# Nanobody replacements against a PepSY-like protein

The target was a beta-lactamase-inhibitor-like, PepSY-like protein from Chitinophagaceae, possibly a single domain of it.

Target sequence: MKQSFLLLISLSLFVHTSFAQRIPESKVPASCVQAFHKLYPQVKNYFWEKEHQNFEANWKENGLDHSVAFSATGVFAGSEIDVPLSQIPPQIRDYAAKHHLDIKEASINEDAQHRKTYELDDAKGMAYIFDVQGKWIKTQKAD

Starting nanobody, numbered sequentially rather than by an antibody scheme: QVQLVESGGGLVQPGRSLRLSCAASGYTLSLGSMAWYRQAPGKQRELVASIYLLGGTYYADSVKGRFTISRDNGKNTVYLQMNSLKPEDTAVYYCNVLFDDYWGQGTQVTVSS

Modelled complex:
């Protein structure tokens, strides 16, 4: 289960409202629930979180954490698969080694336009974002 | 080394169906996005359908409602189910790793009476 449980590690880095808040499905817009079931009719064990203005369904599949986000009107807003670091391109792993990053999570993301990025989250609560060619885009606080 | 192998093309009459397959090696399909393109004689290659990281899909207007893209992660294979085929669907069909420049060799689909 992907859960940003940042109680200890996030004392100085998680003053922002980056936490996803778990909510019951009854508080999720019907359009989001309908969109999710249409896309993933086989997923039976999942939970919702509210993250900023989006609603995110979370589940585990083949041992990997999956999530998909929708706007309040049920429009696809992005998706994420958490993966072992071995599934991240070697150029990005080399970046982490060169900068001595203590990587705790890695993921493959798509934004609302299905543009793919790679993300490394370190032990200090920072997210390092890379494009599909492995070029660093930005570093930001991890959710 | 990424390799993509298309199969399932052939000669069919209008109104019939075909199912194309693209088997991938050296690339894990469940961790990426895949596309089918086609190229008719004398025309530019055009996008037909895409399947994205977590299963969202896109279809060109000319095939929407008739074609369905899907994948089987256990077989590391992507499919294009083509129903209600028309002569205008005649082309070589290629699978592609979207956002990367990996292409298969293509499979011919010919729709004629």
């Amino acid at each position: 289960m992907k859960q940003s449980f940042l109680l200890l590690i996030s004392l100085s880095l998680f003053v922002h409202t980056s936490f996803a808040q778990r909510i019951p499905e009854s508080k999720v817009p019907a359009s989001c629930v309908q969109a999710f079931h249409k896309l993933y009719p086989q997923v039976k064990n999942y939970f919702w979180e509210k993250e900023h203005q989006n609603f995110e369904a979370n589940w585990k599949e083949n041992g990997l954490d999956h999530s998909v986000a929708f706007s309040a009107t049920g429009v696809f807003a992005g998706s994420e698969i958490d993966v072992p670091l071995s599934q991240i391109p070697p150029q990005i792993r080399d970046y982490a080694a060169k900068h001595h990053l203590d990587i705790k999570e890695a993921s493959i993301n798509e934004d609302a336009q299905h543009r793919k990025t790679y993300e490394l989250d370190d032990a200090k609560g920072m997210a390092y974002i890379f494009d599909v060619q492995g070029k660093w885009i930005k570093t930001q606080k991890a959710d | 080394q990424v390799q993509l192998v298309e199969s399932g093309g052939g000669l069919v009459q209008p109104g019939r169906s075909l199912r194309l397959s693209c088997a991938a090696s050296g690339y894990t399909l469940s961790l990426g996005s895949m596309a089918w393109y086609r190229q008719a004689p004398g025309k530019q290659r055009e996008l037909v359908a895409s399947i994205y990281l977590l299963g969202g899909t896109y279809y060109a207007d000319s095939v929407k409602g008739r074609f369905t893209i899907s994948r089987d992660n256990g077989k590391n294979t992507v499919y294009l189910q083509m129903n209600s085929l028309k002569p205008e669907d005649t082309a070589v069909y290629y699978c592609n790793v979207l956002f990367d420049d990996y292409w298969g060799q293509g499979t011919q689909v010919t729709v004629s009476s």

The structures and binding effects described here may be plausible, but all were computed and none was measured.

Mutant 1. The CDR1 replacement p.Leu31Tyr came out behind the starting design in the prediction. The binder's Leu31 had rested against target residues Ile81, Gln87 and Ile108, a largely nonpolar patch. With tyrosine, the complex could not be modelled reliably, so a poor fit of the larger ring was only a possible explanation. The starting design remained the template, meaning the best design so far and the basis for the next mutant.

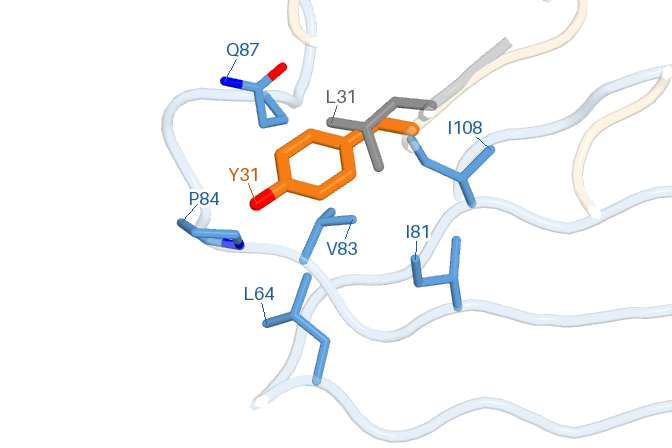
Replacement p.Leu31Tyr near target Ile81, Gln87 and Ile108, with the old side chain in gray, the new one in orange and target residues in blue. Throughout, dashed lines are the polar contacts of just the one model drawn; some don't hold up in repeat predictions, and the text doesn't count them.

Mutant 2. With p.Ser30Arg, also in CDR1, predicted affinity was essentially unchanged. Ser30 had only grazed the target's Ile81. Arginine reached farther, toward target Asn62, Leu64 and His66 as well as Ile81, but engaged none of them firmly. The position probably lay at the rim of the interface, where extra length and charge made little difference. Serine was retained.

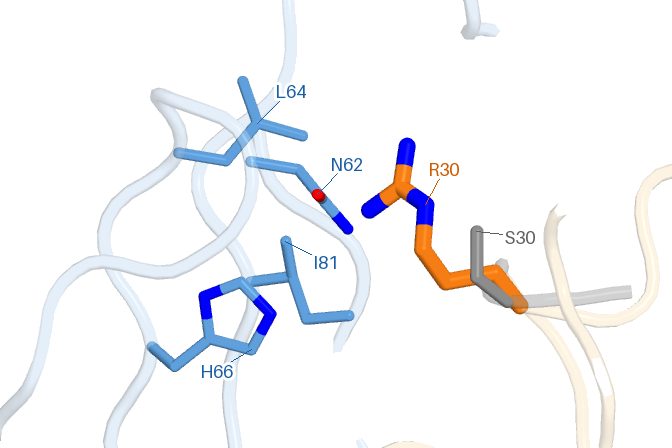
Replacement p.Ser30Arg beside target Asn62, Leu64, His66 and Ile81.

Mutant 3. Computed binding went down with p.Leu53Asn in CDR2. Leucine had nestled against Ile81, Ile108 and Glu110 of the target, while its backbone formed a hydrogen bond with Glu110. The mutant gave no dependable binding geometry. Asparagine is close to leucine in size but polar, so it was presumably a poor partner for the isoleucines, whose side chains cannot satisfy an amide's hydrogen bonds. The template kept Leu53.

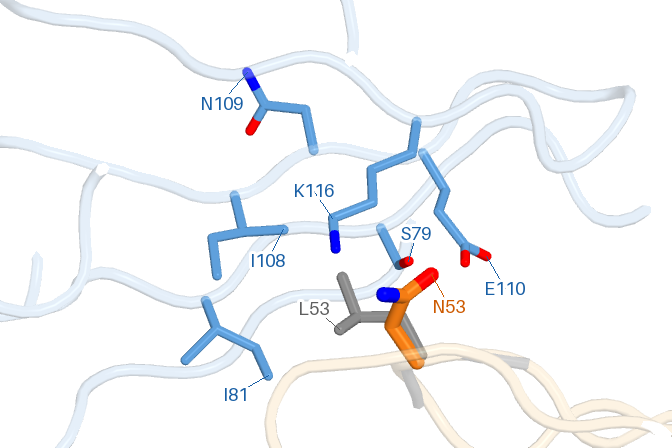
Replacement p.Leu53Asn laid onto the template's pose, with target Ile81, Ile108 and Glu110.

Mutant 4. The neighbouring CDR2 replacement p.Tyr52Arg was expected to reduce affinity. Tyr52 had lain against the target's His114, a residue whose flat ring often pairs well with an aromatic side chain. Arginine may have been too flexible or too highly charged to take that role, although the mutant's placement was too uncertain to show this. It was not carried forward.

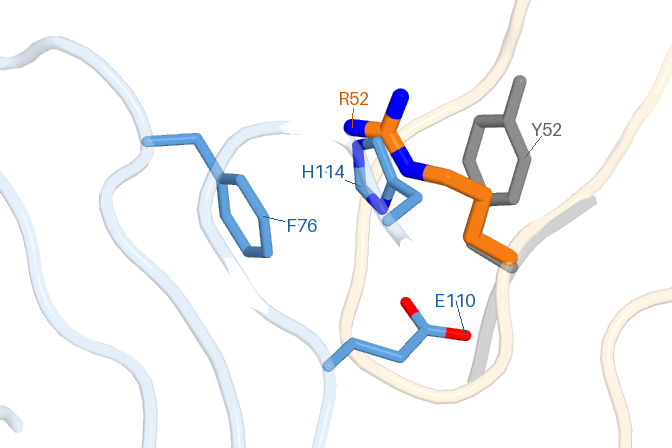
Replacement p.Tyr52Arg superimposed on the template's pose, near target Phe76, Glu110 and His114.

Mutant 5. Predicted affinity was higher with p.Leu54Ser in CDR2. Leucine had contacted target Tyr40, Trp59, Ser79 and Ile81, with a backbone hydrogen bond to Tyr40. Serine preserved that bond, settled against target Phe76, and bonded to target Glu110 through both its backbone and its hydroxyl. Elsewhere, the binder's Phe99 gained contact with target Val132, while the binder's Ser33 lost its hydrogen bond to Glu110. A small donor close to the carboxylate apparently suited this site better than nonpolar bulk. This mutant became the template.

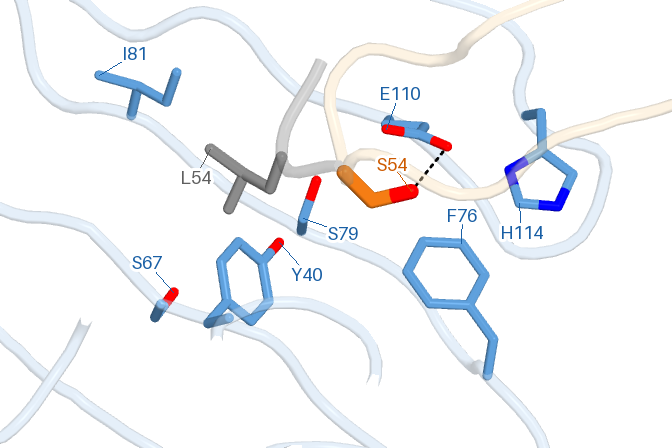
Replacement p.Leu54Ser among target Tyr40, Phe76, Ser79, Ile81 and Glu110.

Mutant 6. The replacement p.Gly55Tyr, in the same loop, was predicted to be very harmful. Gly55 had made only glancing contact with the target's Leu39, and no trustworthy arrangement emerged for tyrosine. Glycine permits backbone angles that other residues find costly, so the replacement may have distorted the CDR2 turn, or there may have been no room for a ring. Glycine stayed.

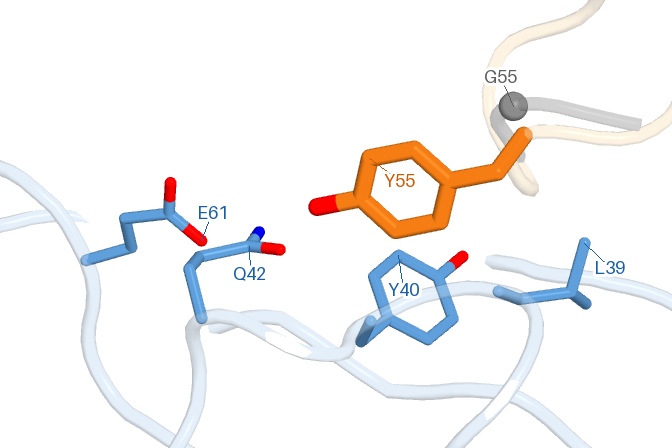
Replacement p.Gly55Tyr laid onto the template's pose, with target Leu39, Tyr40, Gln42 and Glu61.

Mutant 7. Tried on the template containing Ser54, p.Leu31Tyr lowered predicted affinity. Here Leu31 had touched target Ile81, Val83, Gln87 and Ile108, and its backbone had formed a hydrogen bond with target Lys116. Tyrosine kept those side-chain contacts and added target Leu64, but the backbone bond disappeared. The ring may have displaced CDR1 enough to break it, which would explain why touching more of the target did not help. Leucine was kept.

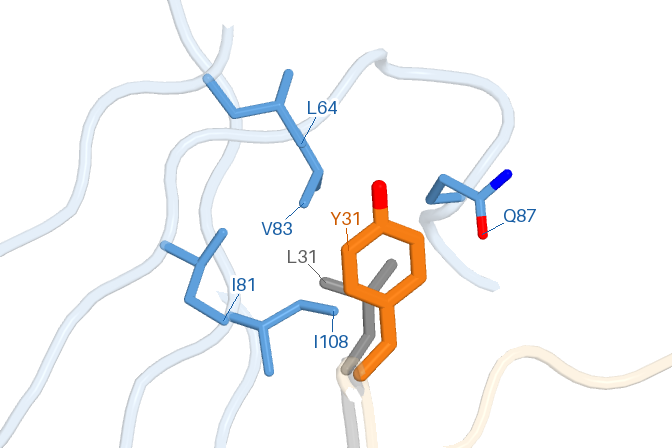
Replacement p.Leu31Tyr with target Leu64, Ile81, Val83, Gln87 and Ile108.

Mutant 8. Computed binding went down sharply with p.Phe99Leu in CDR3. Phe99 had leaned on His114, Arg115 and Val132 of the target and made a backbone hydrogen bond to target Gln133. The leucine mutant could not be positioned with any certainty. Since leucine is also hydrophobic, the result suggested that the size or flat face of the ring mattered. The template was unchanged.

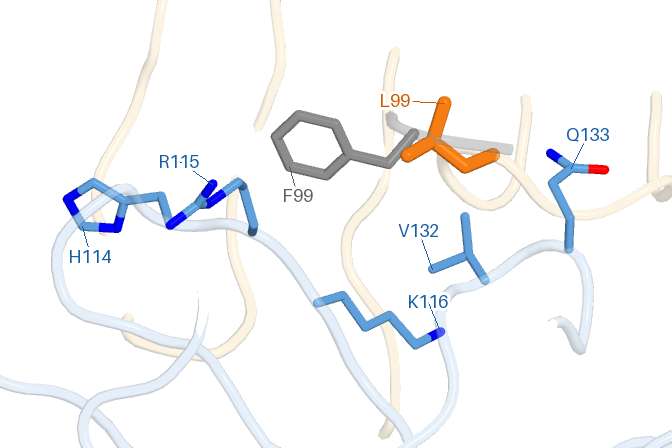
Replacement p.Phe99Leu near target His114, Arg115, Val132 and Gln133.

Mutant 9. The mutant carrying p.Ser54Asn came out behind in the prediction. Asparagine contacted target Leu39, Phe76 and Glu110 and retained the backbone hydrogen bond to Glu110. However, it lacked serine's side-chain bond to Glu110 and the backbone bond to target Tyr40, and the binder's Leu53 lost contact with target Ile108. Polarity alone therefore seemed insufficient. With leucine and asparagine both behind serine, this site probably favored a short side chain with a well-placed hydroxyl, and Ser54 remained.

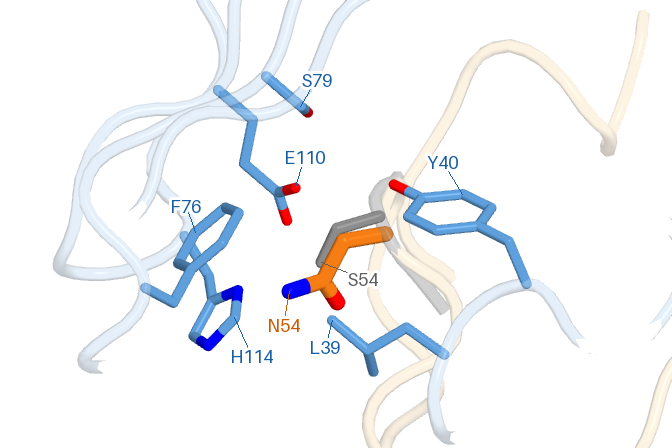
Replacement p.Ser54Asn among target Leu39, Tyr40, Phe76 and Glu110.

Mutant 10. The CDR2 replacement p.Gly56Met was expected to enhance affinity greatly. Glycine had merely brushed the target's Leu39, whereas methionine lay across target Leu39, Phe76 and His114. Its long, flexible, nonpolar side chain adapts well to both aliphatic and aromatic neighbours, and it probably covered a surface that glycine had left unused. Met56 joined Ser54 in the template.

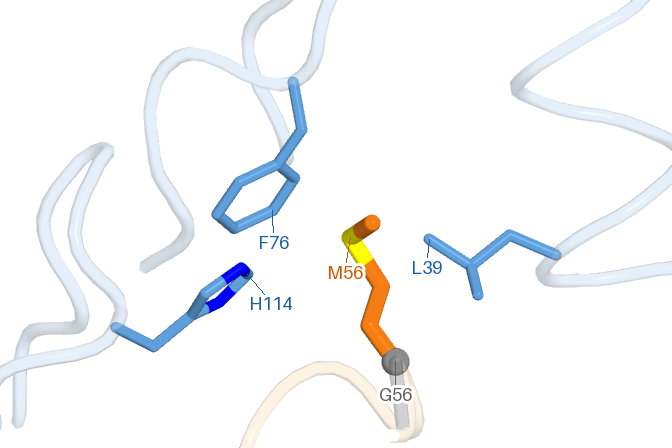
Replacement p.Gly56Met with target Leu39, Phe76 and His114.

Mutant 11. In CDR3, p.Phe99Trp was predicted to be harmless but of no clear benefit. Like phenylalanine, tryptophan contacted target His114 and Arg115 and made the backbone hydrogen bond to target Gln133. It exchanged contact with the target's Val132 for contact with Lys116. Set beside the leucine result, this suggested that an aromatic ring was useful here but that enlarging it added little. Phe99 was left in place.

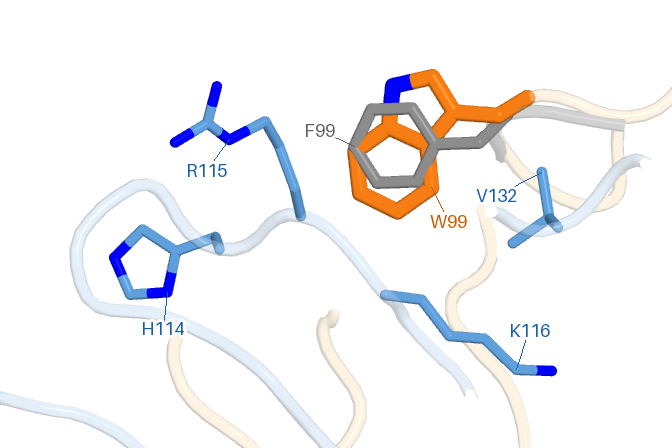
Replacement p.Phe99Trp beside target His114, Arg115, Lys116 and Val132.

Mutant 12. Computed binding went up with p.Asp100Glu in CDR3. Aspartate had scarcely reached target Val132 and Gln133. Glutamate formed a salt bridge with target Lys116 and rested against Val132, although the binder's Leu31 lost its contact with target Val83. Both acids carry the same charge, so the gain most likely came from reach, with the extra methylene bringing the carboxylate within range of the lysine. Glu100 was added to the template.

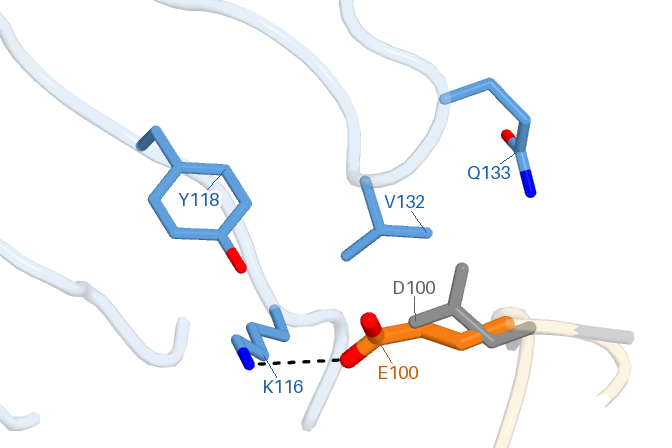
Replacement p.Asp100Glu near target Lys116, Tyr118, Val132 and Gln133.

Mutant 13. Predicted affinity was lower with p.Leu31Ile in CDR1. Isoleucine preserved the backbone hydrogen bond to target Lys116 and the contact with target Ile108, but gave up leucine's contacts with target Ile81 and Gln87. It branches closer to the backbone than leucine does, which probably kept it from spanning the patch. Together with the tyrosine results, this pointed to a preference for leucine's particular shape, and Leu31 stayed.

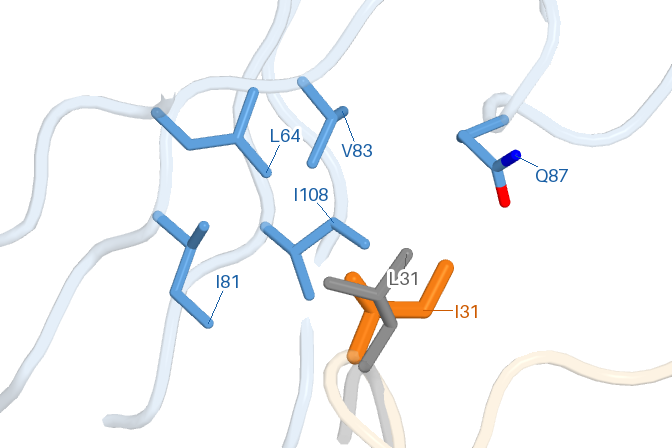
Replacement p.Leu31Ile with target Ile81, Gln87 and Ile108.

Mutant 14. Repeated on the template containing Glu100, p.Phe99Trp came out about level in the prediction. In this template, Phe99 had retained only its backbone hydrogen bond to target Gln133. Tryptophan kept that bond and restored contact with target His114 and Arg115. The contacts did not explain why this brought no advantage, and the replacement was not adopted.

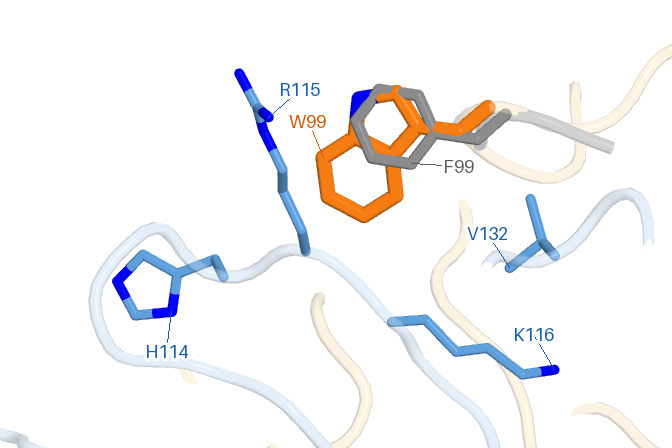
Replacement p.Phe99Trp with target His114, Arg115, Lys116 and Val132.

Mutant 15. With p.Gly32Pro in CDR1, predicted affinity was much lower. Gly32 had been in only faint contact with the target's Lys116, and the proline mutant yielded no convincing model of the complex. Proline restricts the backbone and removes its amide hydrogen, so it may have disturbed the loop shape that let the adjacent Leu31 bond to Lys116. The template kept glycine.

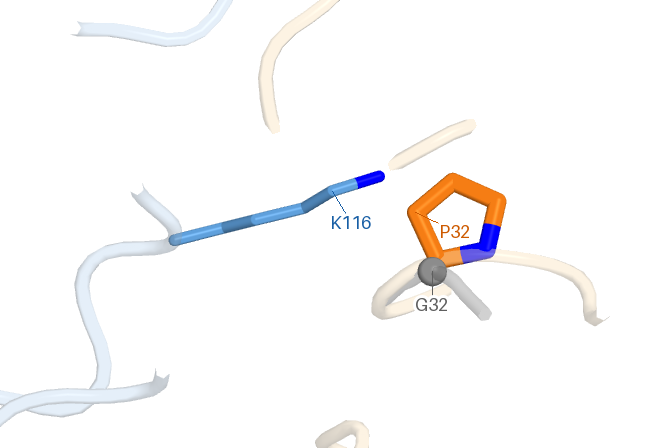
Replacement p.Gly32Pro superimposed on the template's pose, next to target Lys116.

Mutant 16. The CDR2 replacement p.Tyr52Lys came out far behind in the prediction. It removed the ring that had rested on target His114, and the mutant's binding geometry was too uncertain to assign new contacts. Arginine had also been unfavorable here, on an earlier template. Loss of the ring, the added positive charge or both could have been responsible, and these mutants did not separate the possibilities. Tyr52 was retained.

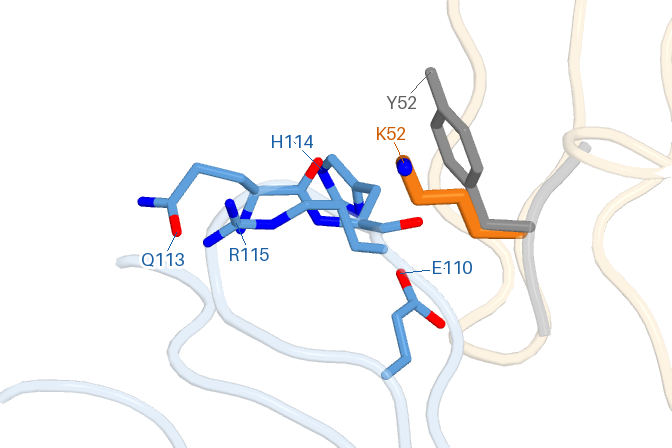
Replacement p.Tyr52Lys laid onto the template's pose, with target Glu110, Gln113, His114 and Arg115.

The best design overall was mutant 12, which combined p.Leu54Ser, p.Gly56Met and p.Asp100Glu. Its predicted affinity was far higher than that of the starting nanobody, and its interface was modelled with confidence.

Final sequence: QVQLVESGGGLVQPGRSLRLSCAASGYTLSLGSMAWYRQAPGKQRELVASIYLSGMTYYADSVKGRFTISRDNGKNTVYLQMNSLKPEDTAVYYCNVLFEDYWGQGTQVTVSS

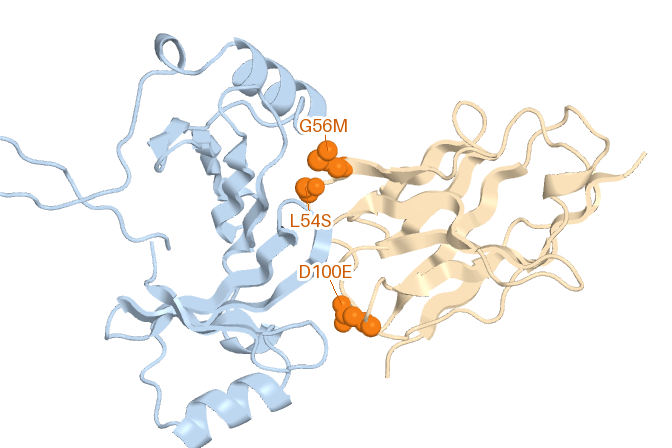
The whole final complex, with the target in pale blue, the binder in pale orange and the side chains that differ from the start as orange spheres.

The predictions favored a binder that covered the target's Ile81 and Ile108 with leucines at positions 31 and 53, and its Leu39, Phe76 and His114 with a long nonpolar side chain, methionine, at 56. Aromatic residues were preferred at binder position 52, against target His114, and at 99, where phenylalanine and tryptophan fared alike. The target's charged residues were best met by side chains of suitable length: a short serine at 54 for Glu110, and glutamate at 100 for Lys116. In the final model, Lys116 also formed hydrogen bonds with the binder's Tyr27, which was never varied, and with the backbone of Leu31. Further backbone bonds tied CDR2 to target Tyr40 and Glu110, and CDR3 to target Gln133.

On the binder, the predictions disfavored tyrosine or isoleucine at 31, positively charged residues at 52, asparagine at 53, the larger leucine or asparagine at 54, and leucine at 99. They also favored treating each loop glycine separately, keeping it over proline at 32 and over tyrosine at 55, but replacing it at 56, where a side chain could reach nonpolar target surface.